# Nanobody variants against an SseB family protein

The target was an SseB family protein from Phascolarctobacterium succinatutens.

Target sequence: MLHPSTDIIMNAQQFFAADQSEANLVKLLHAVSVMLQEGAEVLIPTAADAPEGQLLLQTQTTESGLEYMTAYSSKEAYEQGEPCNVISRPLVNYFEAILQMDGIAGIIFNPA

Starting nanobody, numbered sequentially rather than by an antibody scheme: EVQLVESGGGLVQAGGSLRLSCVASGITVLGFVMAWYRQPPGNERDWVATIGPGRTNYADSVKGRFTVSRDNAKNTLYLQMNSLEPEDTATYYCWDILNDIWGQGTLVTVSS

Modelled complex:
């Protein structure tokens, strides 16, 4: 990211990518907390081949074998990523759904 | 508009079985994470079971007796309840977690 944006997640990620200090980690965690408190929506990638009337959400698996759900924190973040179908839902609803699934380690925001 | 409608509740003697259905209508994300909750008379709503992609989870009080399943072609979530006990008496609700939509509930009464 070359410019500041109103997307507090993107901004916090830039700081943490540049300097992986505890202070910048706290900044990222704070940005997530603000989104949750404000009922902010995120864009959730979906599989294009889902059965009619249904939506299949995508996961990513890290090199260590951990499985994560993904989300874009804003339209700006989405437009910088790989083209994909998305739905928009409150982050708090997405977290609740993920917390009820076994085997999902968390959410990756703004995947490359 | 997404709507959830539960059915299949009724009066049953202890030891009996019932199958509850939760039918989703409208364009929906039925195939992600769905849950069953129940509200005993005069009490708070308690978690019963959750079903996600390739994942199921149950409250300890119903393990081995209840089975959650779904038929995505019919947009229907099921709760099979076996070996029913008077303590299972409650209004049963289905919940579409990502959309934060609840059904109206279906009453199950288990007599001794």
């Amino acid at each position: 990211m070359l410019h500041p944006s109103t997307d507090i997640i993107m901004n916090a990620q830039q700081f943490f990518a540049a300097d992986q200090s505890e202070a910048n980690l706290v900044k990222l965690l704070h940005a997530v907390s603000v989104m949750l408190q404000e009922g902010a929506e995120v864009l959730i990638p979906t599989a294009a081949d889902a059965p009619e009337g249904q939506l299949l959400l995508q996961t990513q698996t890290t090199e260590s074998g951990l499985e994560y759900m993904t989300a874009y924190s804003s339209k700006e973040a989405y437009e910088q990523g790989e083209p994909c179908n998305v739905i928009s839902r409150p982050l708090v609803n997405y977290f609740e759904a993920i917390l009820q699934m076994d085997g999902i380690a968390g959410i990756i925001f703004n995947p490359a | 508009e997404v709507q959830l409608v539960e059915s299949g509740g009724g009066l049953v003697q202890a030891g009996g079985s019932l199958r509850l259905s939760c039918v989703a209508s409208g364009i929906t994300v039925l195939g992600f994470v769905m849950a069953w909750y129940r509200q005993p008379p005069g009490n708070e709503r308690d978690w019963v079971a959750t079903i996600g992609p390739g994942r199921t989870n149950y409250a300890d009080s119903v393990k081995g007796r209840f089975t959650v399943s779904r038929d995505n072609a019919k947009n229907t979530l099921y709760l099979q309840m076996n070996s029913l006990e008077p303590e299972d008496t409650a209004t049963y609700y289905c919940w579409d977690i990502l959309n934060d939509i609840w059904g109206q509930g279906t009453l199950v009464t288990v007599s001794s």

All structures and outcomes here were predicted by computation, and none was tested experimentally.

1. The double replacement N57D+N99Y ranked far worse than the starting design, which remained the current lead. N57 in CDR2 had grazed target D102, and N99 in CDR3 had hydrogen-bonded to target R89. The variant could not be placed reliably on the target. An aspartate may have repelled D102, or tyrosine may have been too large to take over the bond to R89, but the two effects were not separated.

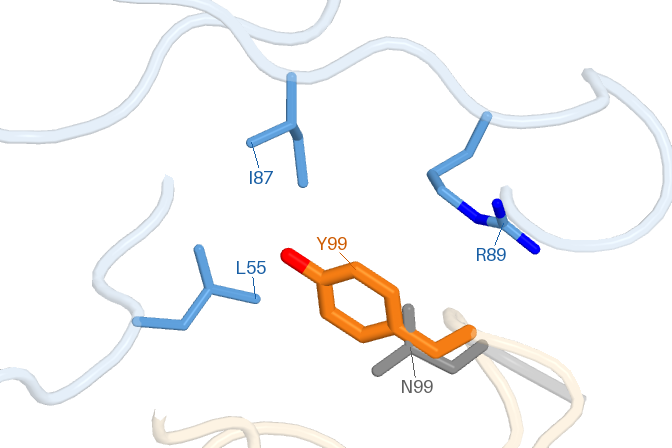
N99Y near target L55, I87 and R89, with the old side chain in gray, the new one in orange and target residues in blue. Each close-up shows one of several predicted models, with close polar atoms joined by dashes; some don't hold up in repeat predictions, and the text doesn't count them.

2. L30G, in CDR1, ranked far better and became the current lead. The leucine had made no consistent target contact, and the glycine only brushed target Q54. Elsewhere, binder N57 gained a hydrogen bond to the backbone of target Q100 and settled against D102, while binder F32 lost its packing against target M69, A97 and M101. Removing an unused hydrophobic side chain may have let CDR1 relax and the nanobody reseat.

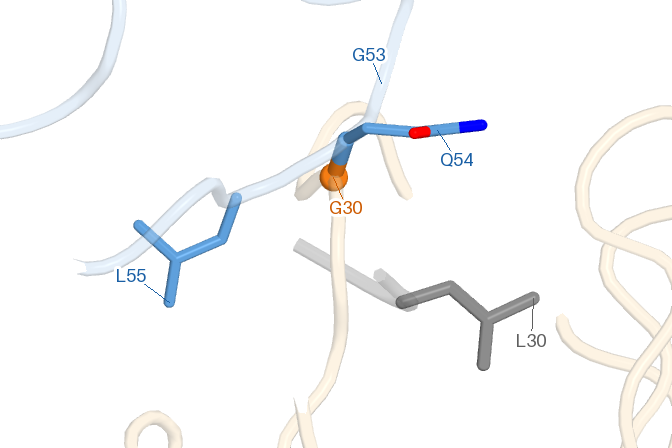
L30G near target G53, Q54 and L55, with the old binder overlaid on the new pose.

3. With T50L+R55N, both in CDR2, the design ranked far worse than the current lead. T50 had rested against target Q100 and hydrogen-bonded to it. R55 had formed a salt bridge with target E67, bonded to the backbone of D102 and lain against M101 and I104. No dependable binding arrangement emerged. Leucine lacks threonine's hydroxyl, and asparagine lacks arginine's charge and reach, so either replacement could have been responsible.

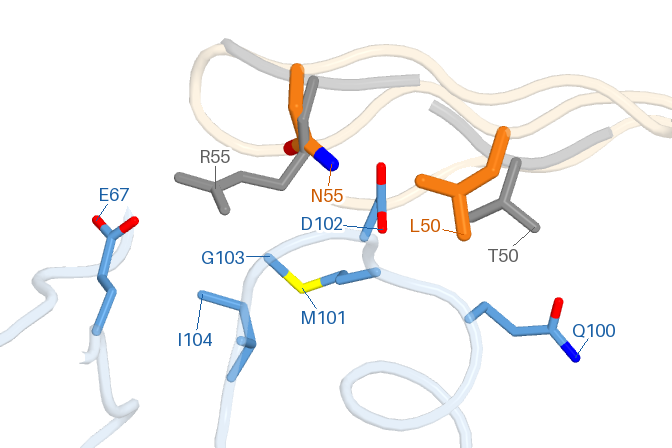
T50L+R55N with target E67, Q100, M101, D102, G103 and I104.

4. D100F, in CDR3, ranked worse and was dropped. The aspartate had only just reached target N93, whereas the phenylalanine packed against it, and binder T28 gained a hydrogen bond to the backbone of target G53. These added contacts did not explain the decline, although a polar asparagine may have been a poor partner for a hydrophobic ring.

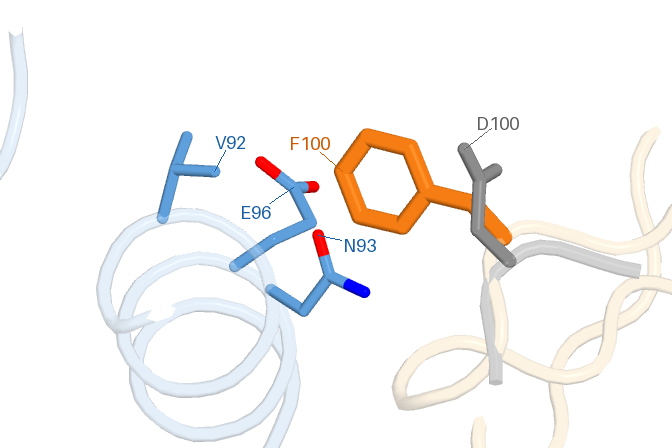
D100F beside target V92, N93 and E96.

5. The CDR2 variant N57F ranked far worse. In the current lead, N57 hydrogen-bonded to the backbone of target Q100 and lay against D102. With phenylalanine, the nanobody's placement became uncertain. The ring could not supply that hydrogen bond and was probably too bulky for a site so near the target's main chain.

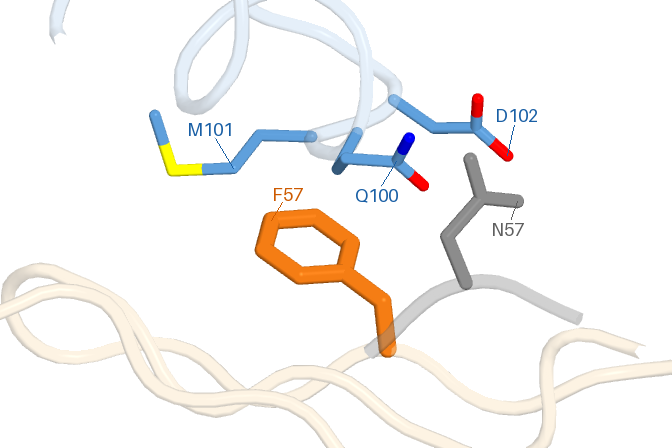
N57F beside target Q100, M101 and D102.

6. G31L+F32D, in CDR1, ranked better, and both replacements joined L30G in the current lead. G31 had skimmed target G53, Q54 and L55, while the new leucine had no persistent contact. F32 by then only grazed target L55, and the aspartate packed against target L57. Exchanging an underused aromatic ring for a small polar group may have suited this target loop, but neither replacement was tried alone.

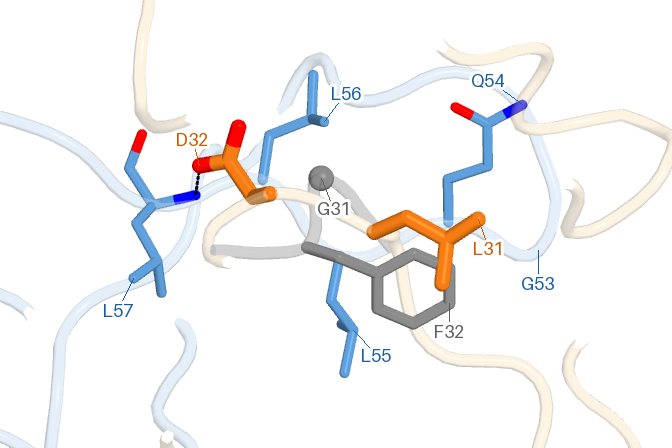
G31L+F32D along target G53, Q54, L55, L56 and L57.

7. D100N left the ranking about the same and was not kept. Aspartate and asparagine both made only glancing contact with target N93. Since the two are similar in size and shape, the negative charge at this CDR3 position appeared to matter little.

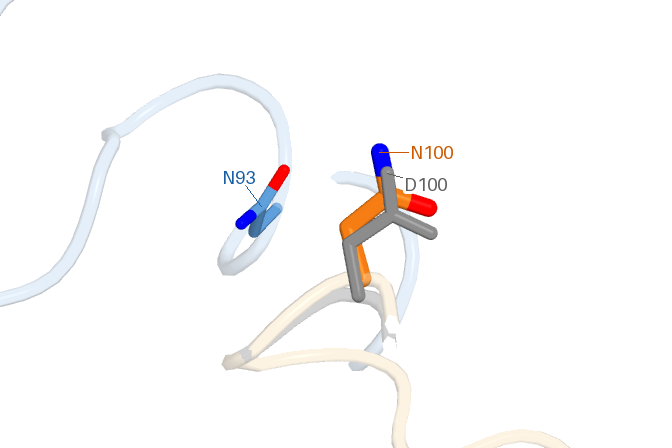
D100N next to target N93.

8. Combining A35Y+D100T produced a variant that ranked far worse. A35, at the end of CDR1, had lightly touched target Q100, as binder D100 had target N93. The new complex was too uncertain for its contacts to be read. Crowding of target Q100 by the much larger tyrosine was a plausible cause, though the threonine may also have contributed.

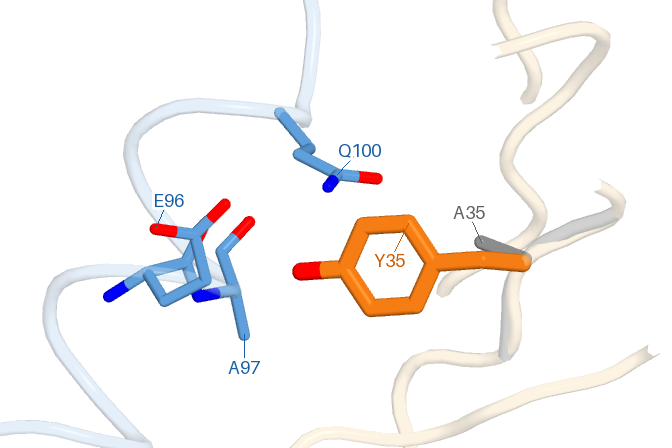
A35Y near target E96, A97 and Q100, with the variant overlaid on the earlier design's pose.

9. G52K, in CDR2, ranked far worse than the current lead. The glycine had sat just within reach of target M101, and the lysine variant found no reliable fit. There may have been no room for a long, charged side chain beside that methionine, or CDR2 may have depended on glycine's backbone freedom.

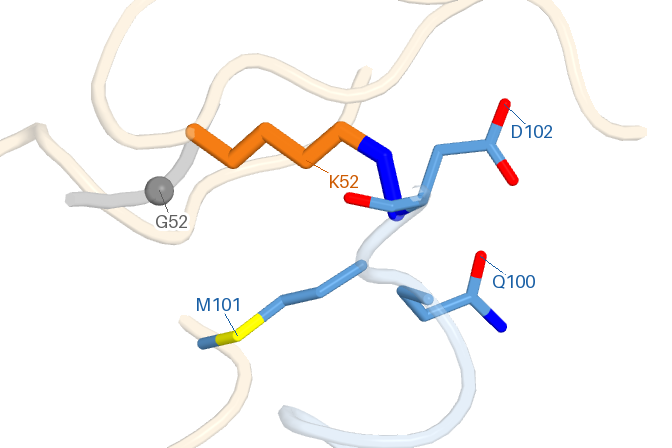
G52K facing target Q100, M101 and D102.

10. G30D ranked about level with the current lead, so the glycine stayed. In place of faint contacts with target Q54 and L55, the aspartate made a salt bridge with target R89. Binder V29 also gained main-chain hydrogen bonds with target G53 and L55, and the backbone of framework N72 bonded to target Q54. These polar gains may have been offset by the cost of shedding water. Glycine and aspartate both suit tight turns, which may explain why either served in this part of CDR1.

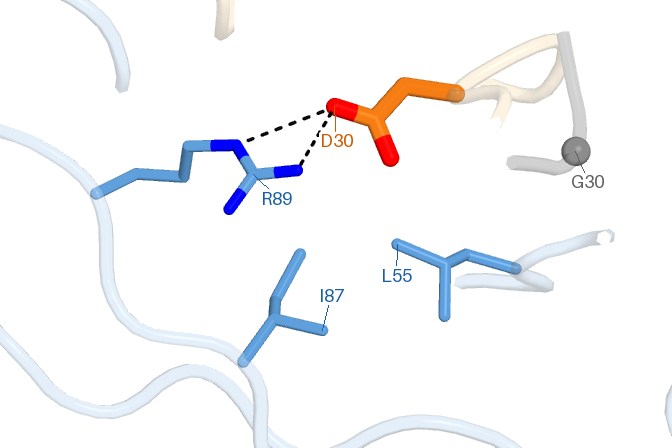
G30D with target L55, I87 and R89.

11. The single replacement R55F ranked far worse. Phenylalanine kept the packing against target M101 but gave up the salt bridge to E67, the bond to the D102 backbone and the contact with I104. Nearby, binder P53 came away from target L57 and M101, and binder N57 from target D102. New CDR3 contacts with target N93 and A97 did not compensate, suggesting that the arginine anchored CDR2 as a whole.

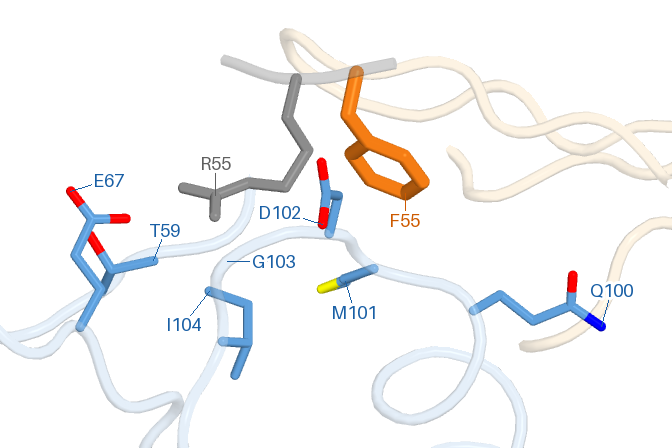
R55F among target T59, E67 and the stretch from Q100 to I104.

12. V33G, in CDR1, ranked better and was carried forward with L30G+G31L+F32D. Valine had packed against A97 on the target helix, whereas glycine only brushed A97 and M101. Binder R55 also lost its packing against target M101. Contacts alone did not account for the gain, but removing a branched side chain may have eased the fit against the helix.

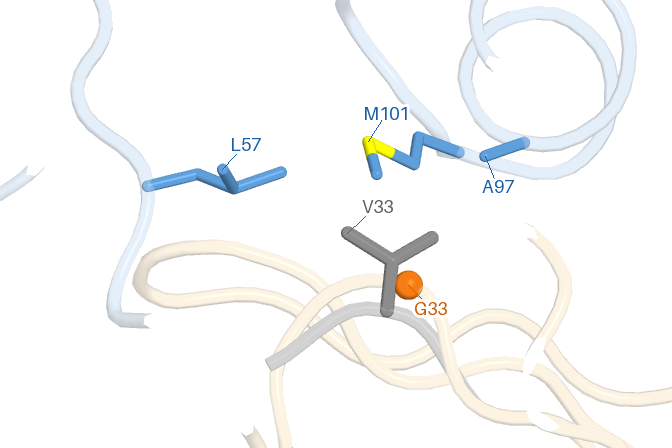
V33G opposite target L57, A97 and M101.

13. P53D ranked far worse than the new current lead. This CDR2 proline had nestled against target L57, T59, M69 and M101, a largely hydrophobic patch, and with aspartate no convincing complex was predicted. Burying a carboxylate there would probably have been costly, and the loop also lost proline's rigidity.

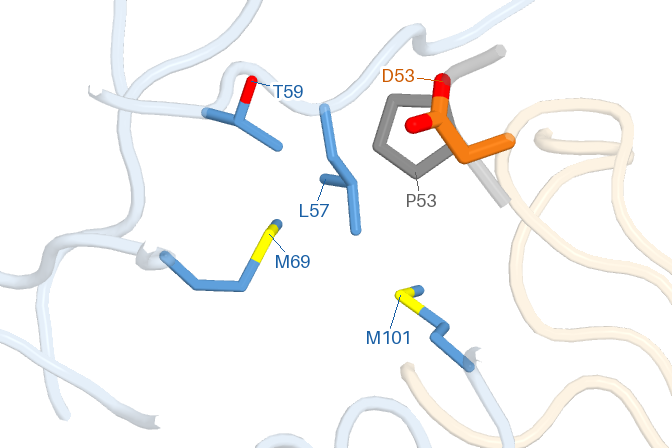
P53D with target L57, T59, M69 and M101.

14. The variant carrying L31Y+D100L ranked far worse. L31 had only grazed target L55, while the tyrosine lay against target Q54, and binder residues 31 and 32 both formed main-chain hydrogen bonds with L55. In CDR3, leucine turned a marginal contact with target N93 into packing. Nothing in these gains explained the fall. It echoed the hydrophobic replacement D100F, but the tyrosine's share remained unknown.

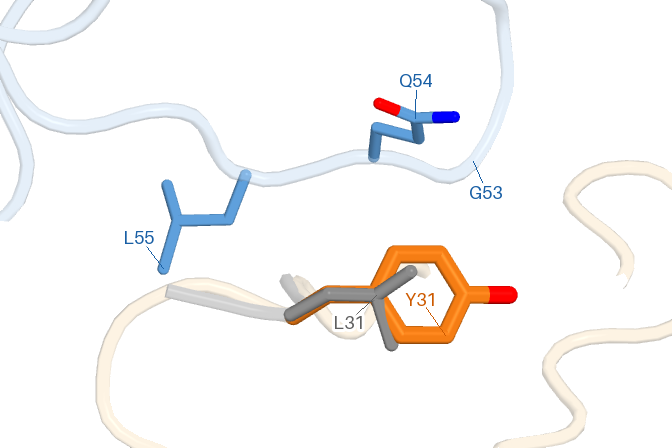
L31Y beside target G53, Q54 and L55.

15. G26T made essentially no difference to the ranking and was not adopted. Neither residue held a contact with the target, so this early part of CDR1 appeared to lie outside the interface and to tolerate a small side chain.

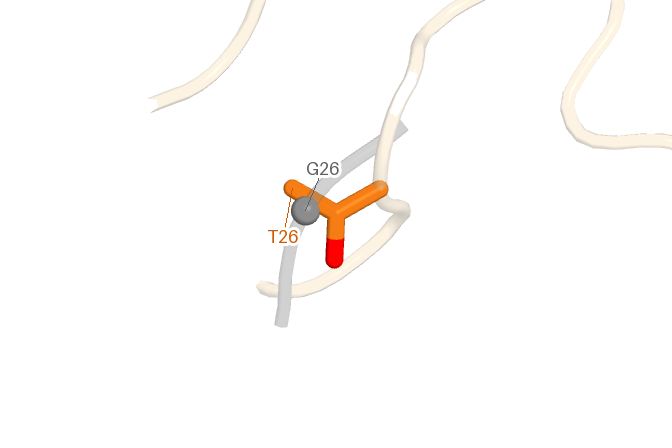
G26T, with no target residue near enough to be drawn.

16. With G33W, the nanobody ranked far worse. Where glycine had scarcely met the target, tryptophan packed against target L57, M69, Y94, A97, I98 and M101. Binder V29 gained contact with target L55, and binder T50 and R55 with target M101. However, binder P53 lost its hold on target T59, M69 and M101. The large ring seemed to compete for the patch that the proline already covered, disturbing the fit of CDR2.

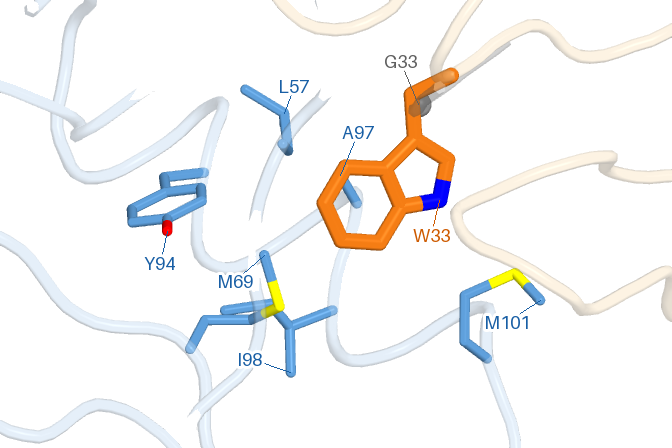
G33W among target L57, M69, Y94, A97, I98 and M101.

17. A35G+L98D ranked far worse than the current lead. A35 had made only a slight contact with target Q100. L98 in CDR3, by contrast, had sat among target L55, L57, R89 and Y94, with its backbone hydrogen-bonded to N93. The variant's position on the target was unresolved. Putting a charge into that mostly hydrophobic site was the likelier cause, despite the nearby arginine, though A35G could also have loosened the nanobody's fold.

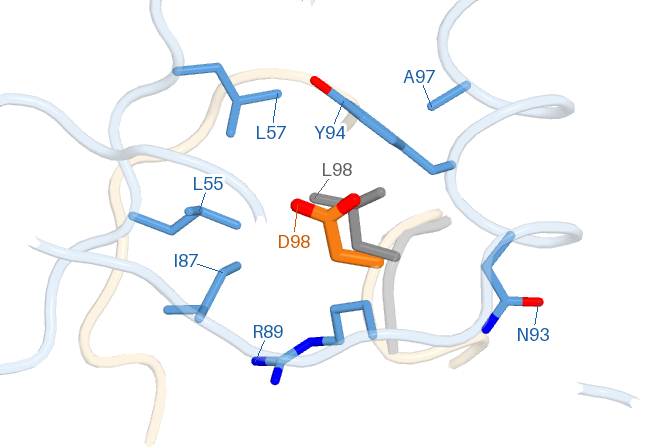
L98D near target L55, L57, R89, N93 and Y94, with the variant overlaid on the earlier design's pose.

18. G33R ranked far worse and was discarded. The glycine had lain lightly against target A97 and M101, and the arginine variant yielded no trustworthy placement. Both its length and its charge probably suited this nonpolar surface poorly. Taken with valine and tryptophan, the result suggested that position 33 served best by leaving space.

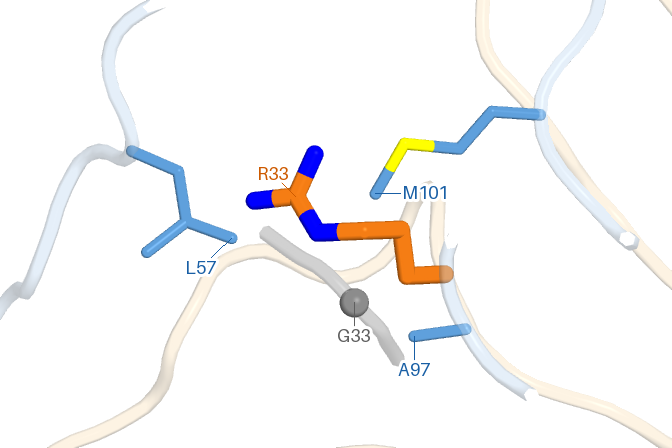
G33R opposite target L57, A97 and M101.

The best design overall was variant 12, which carried L30G+G31L+F32D+V33G. It ranked far better than the starting nanobody, and its interface was predicted with confidence.

Final sequence: EVQLVESGGGLVQAGGSLRLSCVASGITVGLDGMAWYRQPPGNERDWVATIGPGRTNYADSVKGRFTVSRDNAKNTLYLQMNSLEPEDTATYYCWDILNDIWGQGTLVTVSS

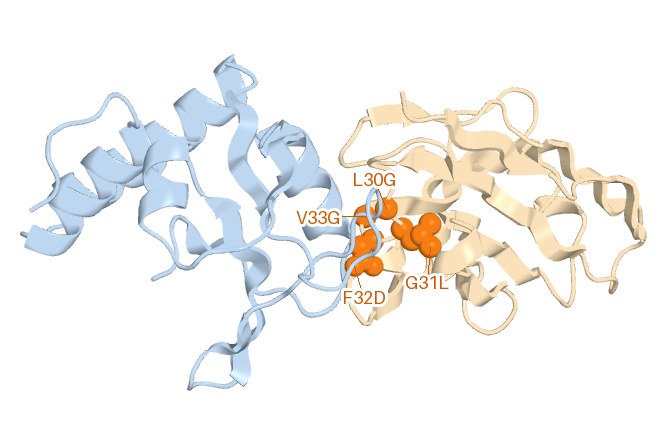
The whole final complex, with the target in pale blue, the binder in pale orange and side chains that differ from the start as orange spheres.

Every retained replacement lay in CDR1, yet CDR2 and CDR3 carried most of the modelled interface. The predictions favored compact nonpolar side chains at two sites: binder P53 against target L57, T59, M69 and M101, and binder L98 against target L55, L57, R89 and Y94. Beside these, they favored a long, positive side chain at binder 55, where arginine reached target E67 and the D102 backbone, and small hydrogen-bonding residues, T50 and N57, at target Q100. In CDR3, N99 bonded to target R89. The evidence for T50, L98 and N99 was weaker, because each was replaced only as part of a pair.

Other contacts came from positions that were never varied. Framework Y37 and W47 also hydrogen-bonded to target Q100, while binder W95 and I97 covered the target helix around E96 and A97. The backbones of binder V29 and N72 bonded to target G53 and Q54, respectively.

In CDR1, the predictions favored glycine or aspartate at 30 and glycine at 33. They also favored L31 together with D32, which in the final model lay against target L57 and hydrogen-bonded to its backbone. They disfavored new charges facing the hydrophobic patch from binder positions 33, 52 and 53, aromatic rings in place of R55 or N57, and probably hydrophobic residues at binder 100. Extra contacts alone were a poor guide: the predictions favored a binder that left room at position 33 and kept CDR2 seated on the target.